An aspartate on a helix of the target, a YciI family protein from Phenylobacterium, meets an arginine, a threonine, a phenylalanine and a tyrosine from the starting nanobody. Around it lie leucines, alanines and a glutamine, and the site extends to a neighboring strand and loop. All structures here are models, so every effect on binding is a prediction rather than a measurement.

Target sequence: MKYLCLVYLEPGALAHLTAEEQAALDRESLAYDAELERLGHFIAASALQGPSTARTIRRRGRPAPMVTDGPFAETKEVLGGFIFIEAADMEEAVAIASRIPVGQYGTIEVRPDLDIG

Starting nanobody sequence: QVQLVESGGGLVQAGDSLRLSCAASGRPTFGYAIGWFRQALGKEREFVAVIDLWDGSIYYTDSVKGRFTISRDNAKNTVYLQMNSLKPEDTAVYYCARAFANLGPGRFTPKNYTYWGQGTQVTVSS

Computed backbone of the complex, before any changes:
Amino acid sequence: MKYLCLVYLEPGALAHLTAEEQAALDRESLAYDAELERLGHFIAASALQGPSTARTIRRRGRPAPMVTDGPFAETKEVLGGFIFIEAADMEEAVAIASRIPVGQYGTIEVRPDLDIG
Amino acid sequence: QVQLVESGGGLVQAGDSLRLSCAASGRPTFGYAIGWFRQALGKEREFVAVIDLWDGSIYYTDSVKGRFTISRDNAKNTVYLQMNSLKPEDTAVYYCARAFANLGPGRFTPKNYTYWGQGTQVTVSS
Repeated sequence: MKYLCLVYLEPGALAHLTAEEQAALDRESLAYDAELERLGHFIAASALQGPSTARTIRRRGRPAPMVTDGPFAETKEVLGGFIFIEAADMEEAVAIASRIPVGQYGTIEVRPDLDIG
Repeated sequence: QVQLVESGGGLVQAGDSLRLSCAASGRPTFGYAIGWFRQALGKEREFVAVIDLWDGSIYYTDSVKGRFTISRDNAKNTVYLQMNSLKPEDTAVYYCARAFANLGPGRFTPKNYTYWGQGTQVTVSS
């Protein structure tokens, strides 16, 4: 069954990391993705640009969509990326998500795919 | 593995233009910035320009403002440094480098950059 792991960070959450700590986080993250891929858990992952690069599209019965710059909602923690995984159940999905290296600096929300079989 | 490869350096005359390229490979794990630094013979590596790929912000050192332009090509995962009106003082090895985004004032300091390219020589003769 598929689960979406949404990674949220406060702006500047990683700003204190030294170059060495940044390199370690990158290595740990790539190694963990490779481990998940080897074990058959990995579907997809992406790191996102910040909310200031977003555009928001709103229809809500309008003849043409309204498109505005910026995110739909301004929040303290922002979506920084995701990992989409295959897991047997929510307990396993949470265990997998708990080991995502950047999670030590932020918050991870795990949500099951609508197709739960 | 993150890898950065510079290209486009060369020997030119004062007043000429060059465009440097920084091709990046490897999947990013978090938002990042790509900076250009340069090192003249006998000098320390100094900041030239940076683009923060988290919010699109761009910064230049004062001596290159109005002459150099940093830009990116998202389709090719490449950052460019367009160098116009080159001066002999611009002679240096040019490096591209990567750091996590949102560094604040630390964006100007080489030690805050995690990955570095091999460098490309730019020589501007009188």

Numbering is sequential along each chain, with no antibody scheme applied. The aspartate is the target's D26. The nanobody's CDR1 and CDR3 loops converge on its helix, while CDR2 lies against target residues Q49 to P51. Each step mutates the running best, initially the starting design, and is judged against it.

The first step is K111E, in the binder's CDR3, where the lysine only grazes the target's A19. Predicted affinity holds steady. The glutamate is just as peripheral, although binder T29 picks up packing against target D26. Charge probably matters little this far out, and the mutation is not kept.

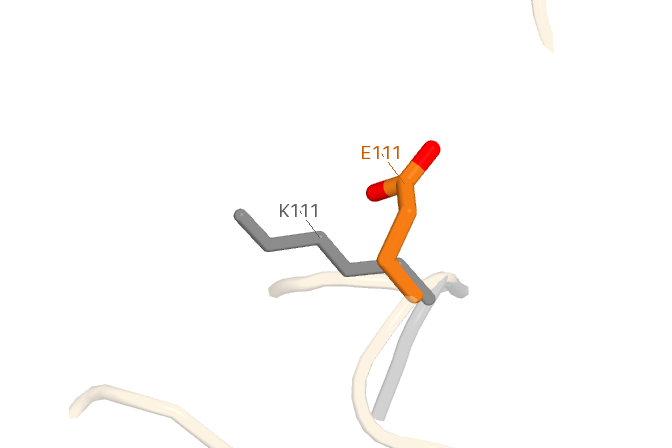
K111E, with no target residue near enough to draw; close-ups show the old side chain in gray, the new one in orange and target residues in blue. In every panel, a dashed line is a polar contact in that particular model; the discussion ignores those that don't recur across predictions.

Next comes F100K. This CDR3 phenylalanine packs against the target's L14, L17, Q22, L25 and D26, and its backbone hydrogen-bonds to Q22. The mutation is predicted to impair binding severely, and the variant cannot be placed on the target with confidence. A charged amine is likely a poor substitute for a ring among leucines, even with an aspartate nearby.

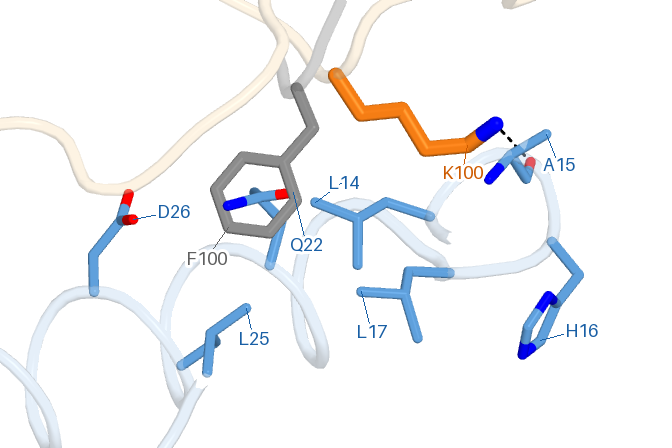
F100K among target residues including L14, L17, Q22, L25 and D26.

In CDR2, W54F changes a tryptophan that rests on target Q49, G50, P51, V78 and G80 and makes a backbone-to-backbone hydrogen bond with G50. Predicted affinity is essentially unchanged. The phenylalanine keeps that bond and packs on L48 through P51, while binder D55 gains a backbone hydrogen bond to target S52. A smaller hydrophobic ring appears sufficient, but the running best retains its tryptophan.

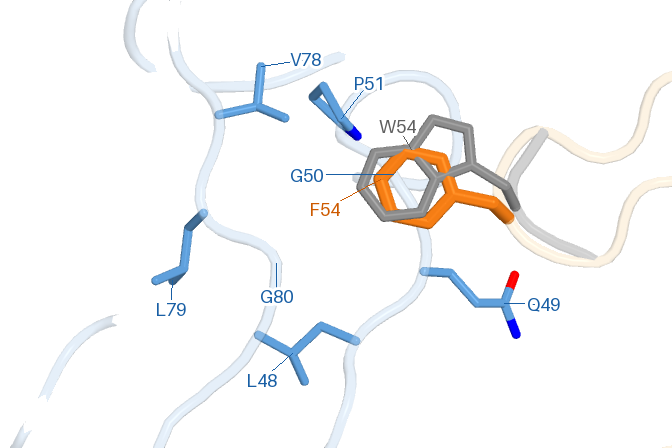
W54F beside the target's L48 to P51 and V78 to G80.

T29V removes a hydroxyl from CDR1, where the threonine hydrogen-bonds to target D26 and packs on S29 and L30. No real change in affinity is expected. The similarly shaped valine lies against the target's L25, D26 and S29, so its packing may offset the lost hydrogen bond. Threonine stays.

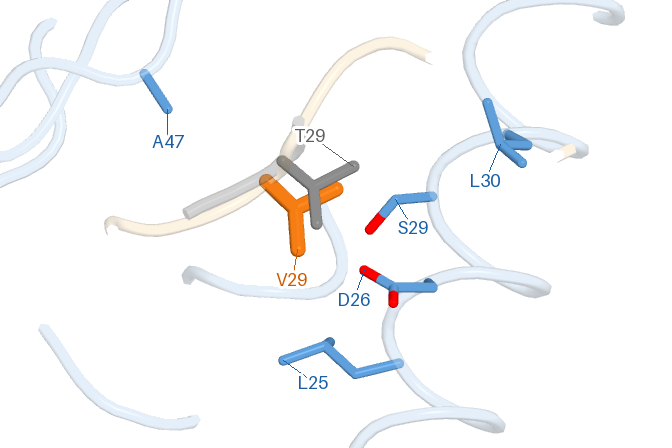
T29V with target L25, D26, S29, L30 and A47.

W54H returns to the binder tryptophan that covers the target's Q49 to P51, V78 and G80. It is predicted to destabilize the complex greatly, and no reliable binding arrangement emerges. Since phenylalanine is tolerated, simply losing the indole cannot be the cause. Histidine is smaller still and more polar, which probably suits the proline and valine surface badly.

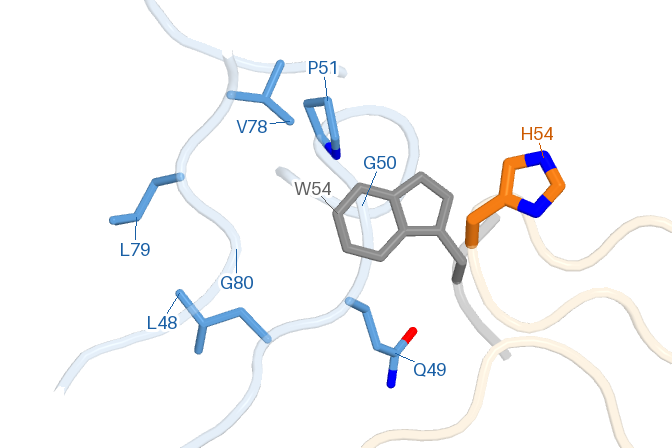
W54H, laid onto the earlier design's pose, near target Q49, G50, P51 and V78.

With F100G, the binder gives up the entire side chain that sits among target L14, L17, Q22, L25 and D26. Predicted affinity falls steeply, and the model finds no convincing placement. Glycine brings no charge, so the ring's own packing seems to matter, though a more flexible CDR3 could also contribute.

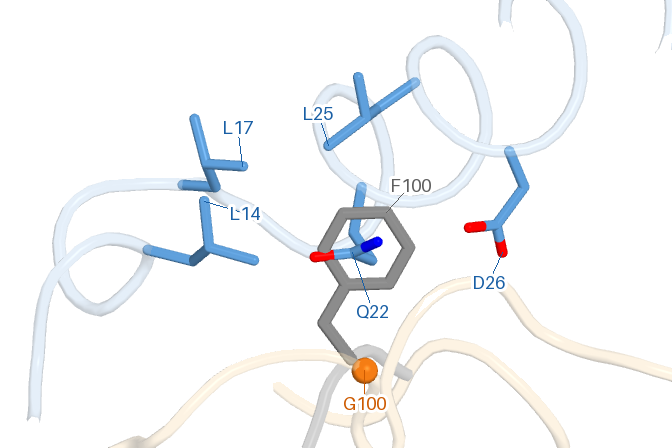
F100G with target L14, L17, Q22, L25 and D26.

T29D+T114E makes two binder threonines acidic. T29 hydrogen-bonds to target D26 and packs on S29 and L30; T114, in CDR3, packs on target A19, Q22 and A23 and hydrogen-bonds to Q22 and the A19 backbone. The pair is expected to reduce affinity drastically, leaving the position of the nanobody uncertain. Repulsion from D26 is plausible, but the loss cannot be assigned to either mutation.

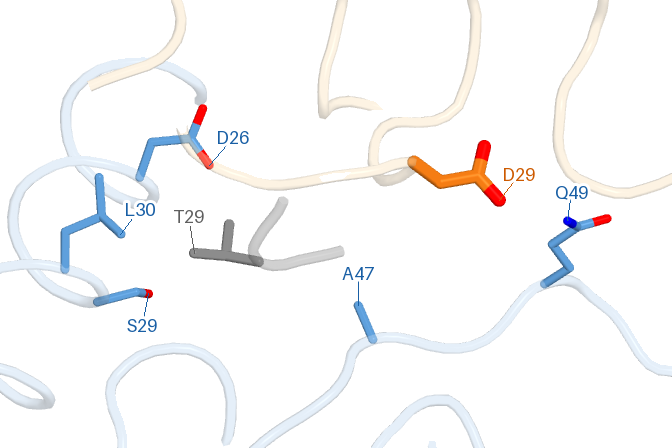
T29D, laid onto the earlier design's pose, near target D26, S29 and L30.

T114A trims the same CDR3 threonine, with its hydrogen bonds to target A19 and Q22 and its packing on those residues and A23. This is predicted to improve binding, and the variant becomes the running best. The alanine packs on A19 and Q22 without the hydrogen bonds, and binder N102 now touches target G12. Perhaps a small nonpolar group seats better on this alanine-bearing helix. A hydrogen bond in a model is not necessarily a net gain, since its partners must first shed water.

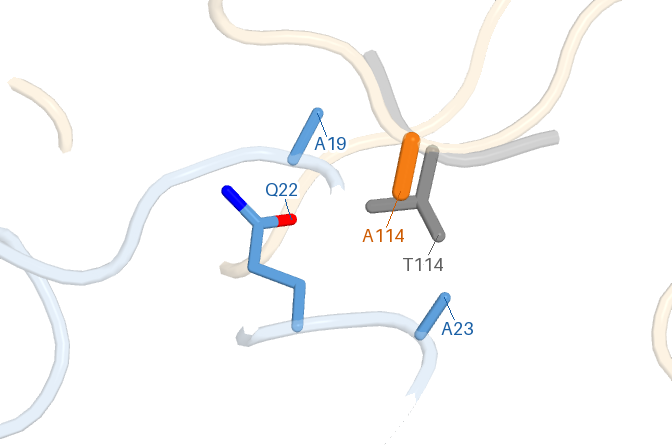
T114A against target A19, Q22 and A23.

Nearby in CDR3, N112K replaces an asparagine whose contact is a backbone hydrogen bond to target Q22. Predicted affinity rises, and the mutation joins T114A in the running best. The lysine preserves that bond and adds hydrogen bonds to the backbone of target A15 and L17. Its length probably lets the amine reach carbonyl oxygens that asparagine cannot, which shows how a positive charge can be useful without an acidic partner.

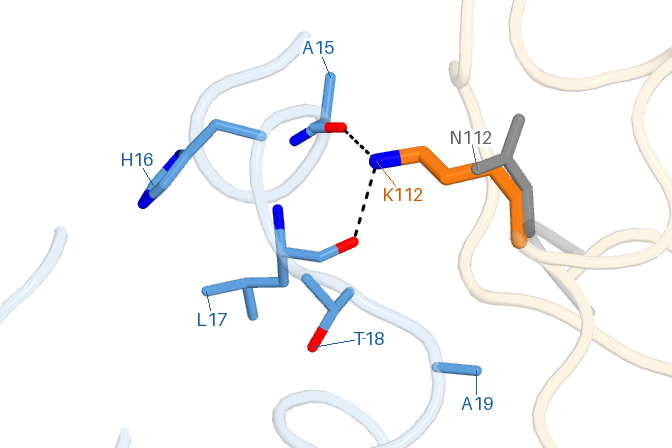
N112K alongside the target's A15 to A19.

A99V enlarges a CDR3 alanine that scarcely reaches the target's Q22. The mutation is predicted to destabilize the complex substantially. Valine makes the same marginal contact, so the interface does not explain the result. One possibility is that a branched side chain disturbs the loop right beside binder F100. Alanine is retained.

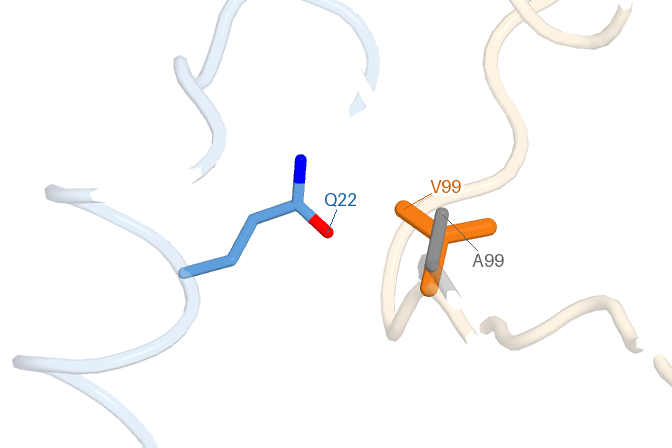
A99V near target Q22.

F100Q+Y115G alters two CDR3 aromatics: F100, set among target L14, L17, Q22, L25 and D26, and Y115, which packs on target A23 and hydrogen-bonds to D26. Predicted affinity falls a long way, and the complex has no dependable geometry. The earlier mutations at position 100 suggest that glutamine could be enough to cause this, but the two effects are not separated.

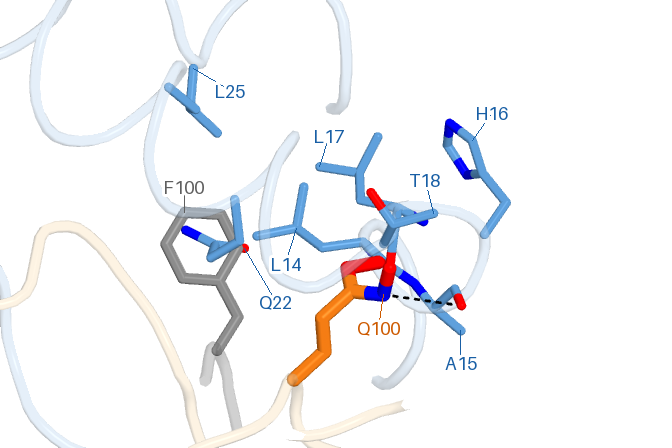
F100Q with target residues including L14, L17, Q22 and L25.

In F30L+F100Q, that glutamine mutation accompanies one in CDR1. Binder F30 packs on the target's L14, L25, S29 and V102, sharing L14 and L25 with binder F100. The combination is predicted to impair binding heavily, again with no trustworthy placement. Because F100 is lost too, this step says little about leucine at binder position 30.

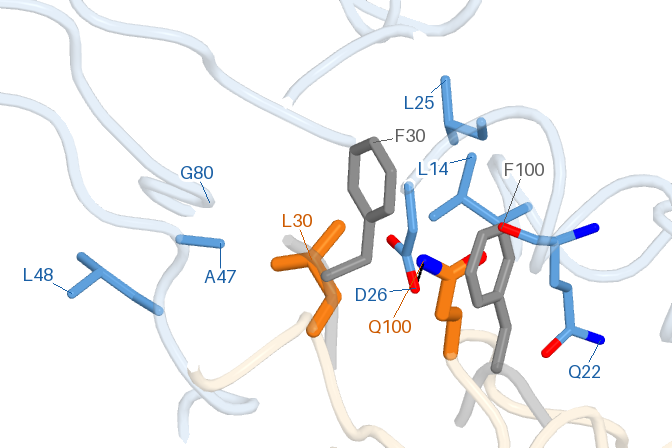
F30L+F100Q with target residues including L14, Q22, L25 and D26.

Y115K mutates only the binder tyrosine that lies on target A23 and hydrogen-bonds to D26. It is expected to reduce affinity sharply. One might imagine the lysine forming a salt bridge with D26, but it holds no consistent contact with the target. The rigid ring likely both covers A23 and positions the hydroxyl, jobs that a flexible chain does poorly.

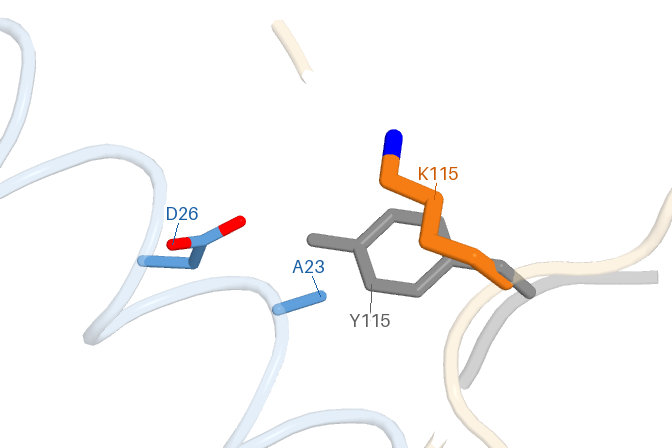
Y115K near target A23 and D26.

F30V+W54F shrinks two binder aromatics, F30 on target L14, L25, S29 and V102, and W54 on target Q49 to P51, V78 and G80. Together they are predicted to stabilize the complex, and both enter the running best. V30 keeps contact with L14 and V102, while F54 packs on L48 through P51 and V78 and retains the backbone bond to G50. The smaller side chains may let the loops settle more comfortably. W54F alone was neutral, which hints at a role for F30V, but that was in an earlier design and F30V is never tested by itself.

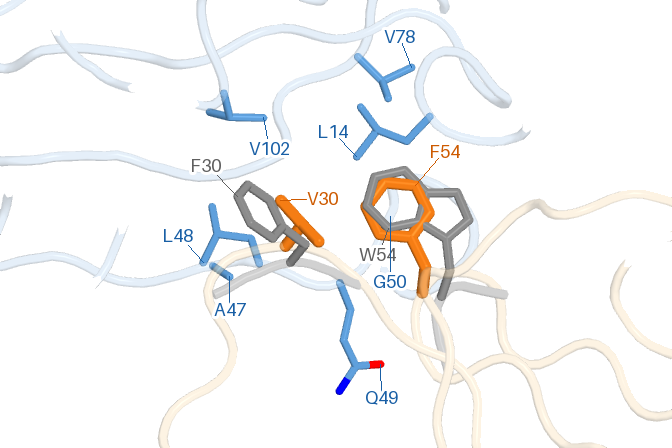
F30V+W54F with target residues including L14, L48 to G50, V78 and V102.

F100W puts a larger ring in place of the binder phenylalanine that contacts target L14, L17, Q22, L25 and D26. Predicted affinity falls dramatically, and the model cannot settle on a bound position. Aromatic character is evidently not enough. Taken with the lysine and glycine results, this suggests a hydrophobic pocket that needs filling but has little room to spare.

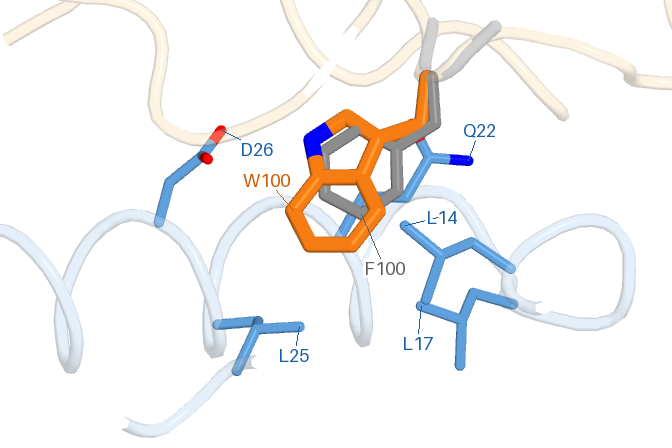
F100W among target L14, L17, Q22, L25 and D26.

N102G removes a CDR3 side chain that, in the running best, only brushes target G12 and A15. The mutation is predicted to leave binding about where it was. Glycine makes the same faint contacts, so the amide probably contributes little. The mutation is not carried forward.

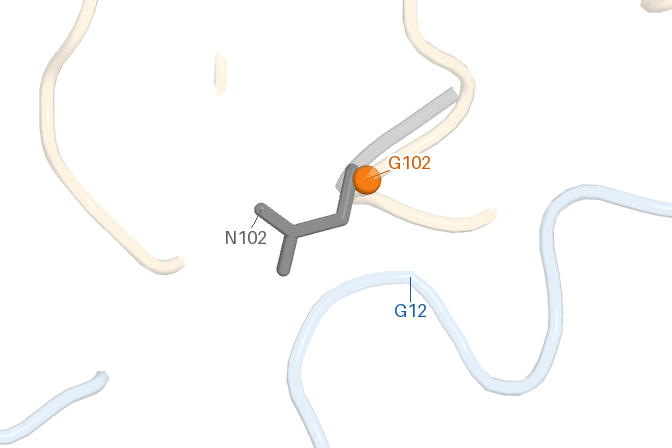
N102G near target G12.

The best design overall is therefore the starting nanobody with F30V+W54F+N112K+T114A. Its interface is modeled with confidence, and its predicted affinity is far above that of the start.

Final nanobody sequence: QVQLVESGGGLVQAGDSLRLSCAASGRPTVGYAIGWFRQALGKEREFVAVIDLFDGSIYYTDSVKGRFTISRDNAKNTVYLQMNSLKPEDTAVYYCARAFANLGPGRFTPKKYAYWGQGTQVTVSS

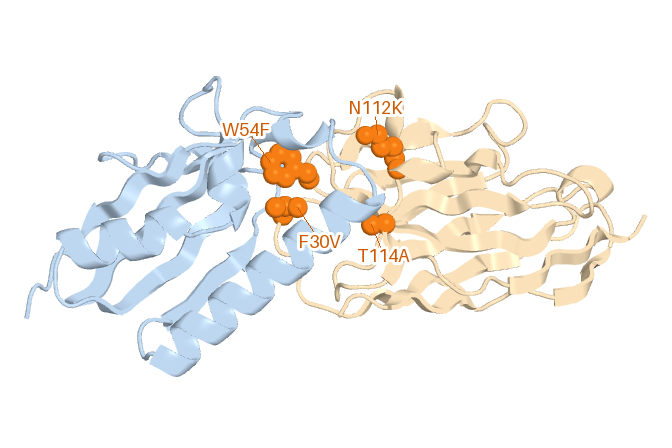
The final complex, with the target in pale blue, the binder in pale orange and the side chains that differ from the start as orange spheres.

For this target, the predictions favor a phenylalanine at binder position 100, fitted among the target's L14, L17 and L25, and a tyrosine at 115 that covers target A23 and hydrogen-bonds to D26. Along the same helix they favor a small nonpolar residue at binder 114, against target A19, and a lysine at 112 that reaches the backbone of target A15 and L17. Binder position 54 suits a hydrophobic ring, phenylalanine or tryptophan, over target L48 to P51. Valine at binder 30, on target L14 and V102, is favored in combination with F54, and either threonine or valine serves at binder 29. Binder R27 forms a salt bridge with target D33 in both the starting and final models, though no step tests its value.

The predictions argue against lysine, glycine or tryptophan at binder 100, histidine at 54, lysine at 115, valine at 99, and acidic residues at 29 and 114 together. The mutations tried at the peripheral positions 102 and 111 make little difference. What the models favor throughout is nonpolar side chains of the right size, with polar groups placed where they can reach a partner.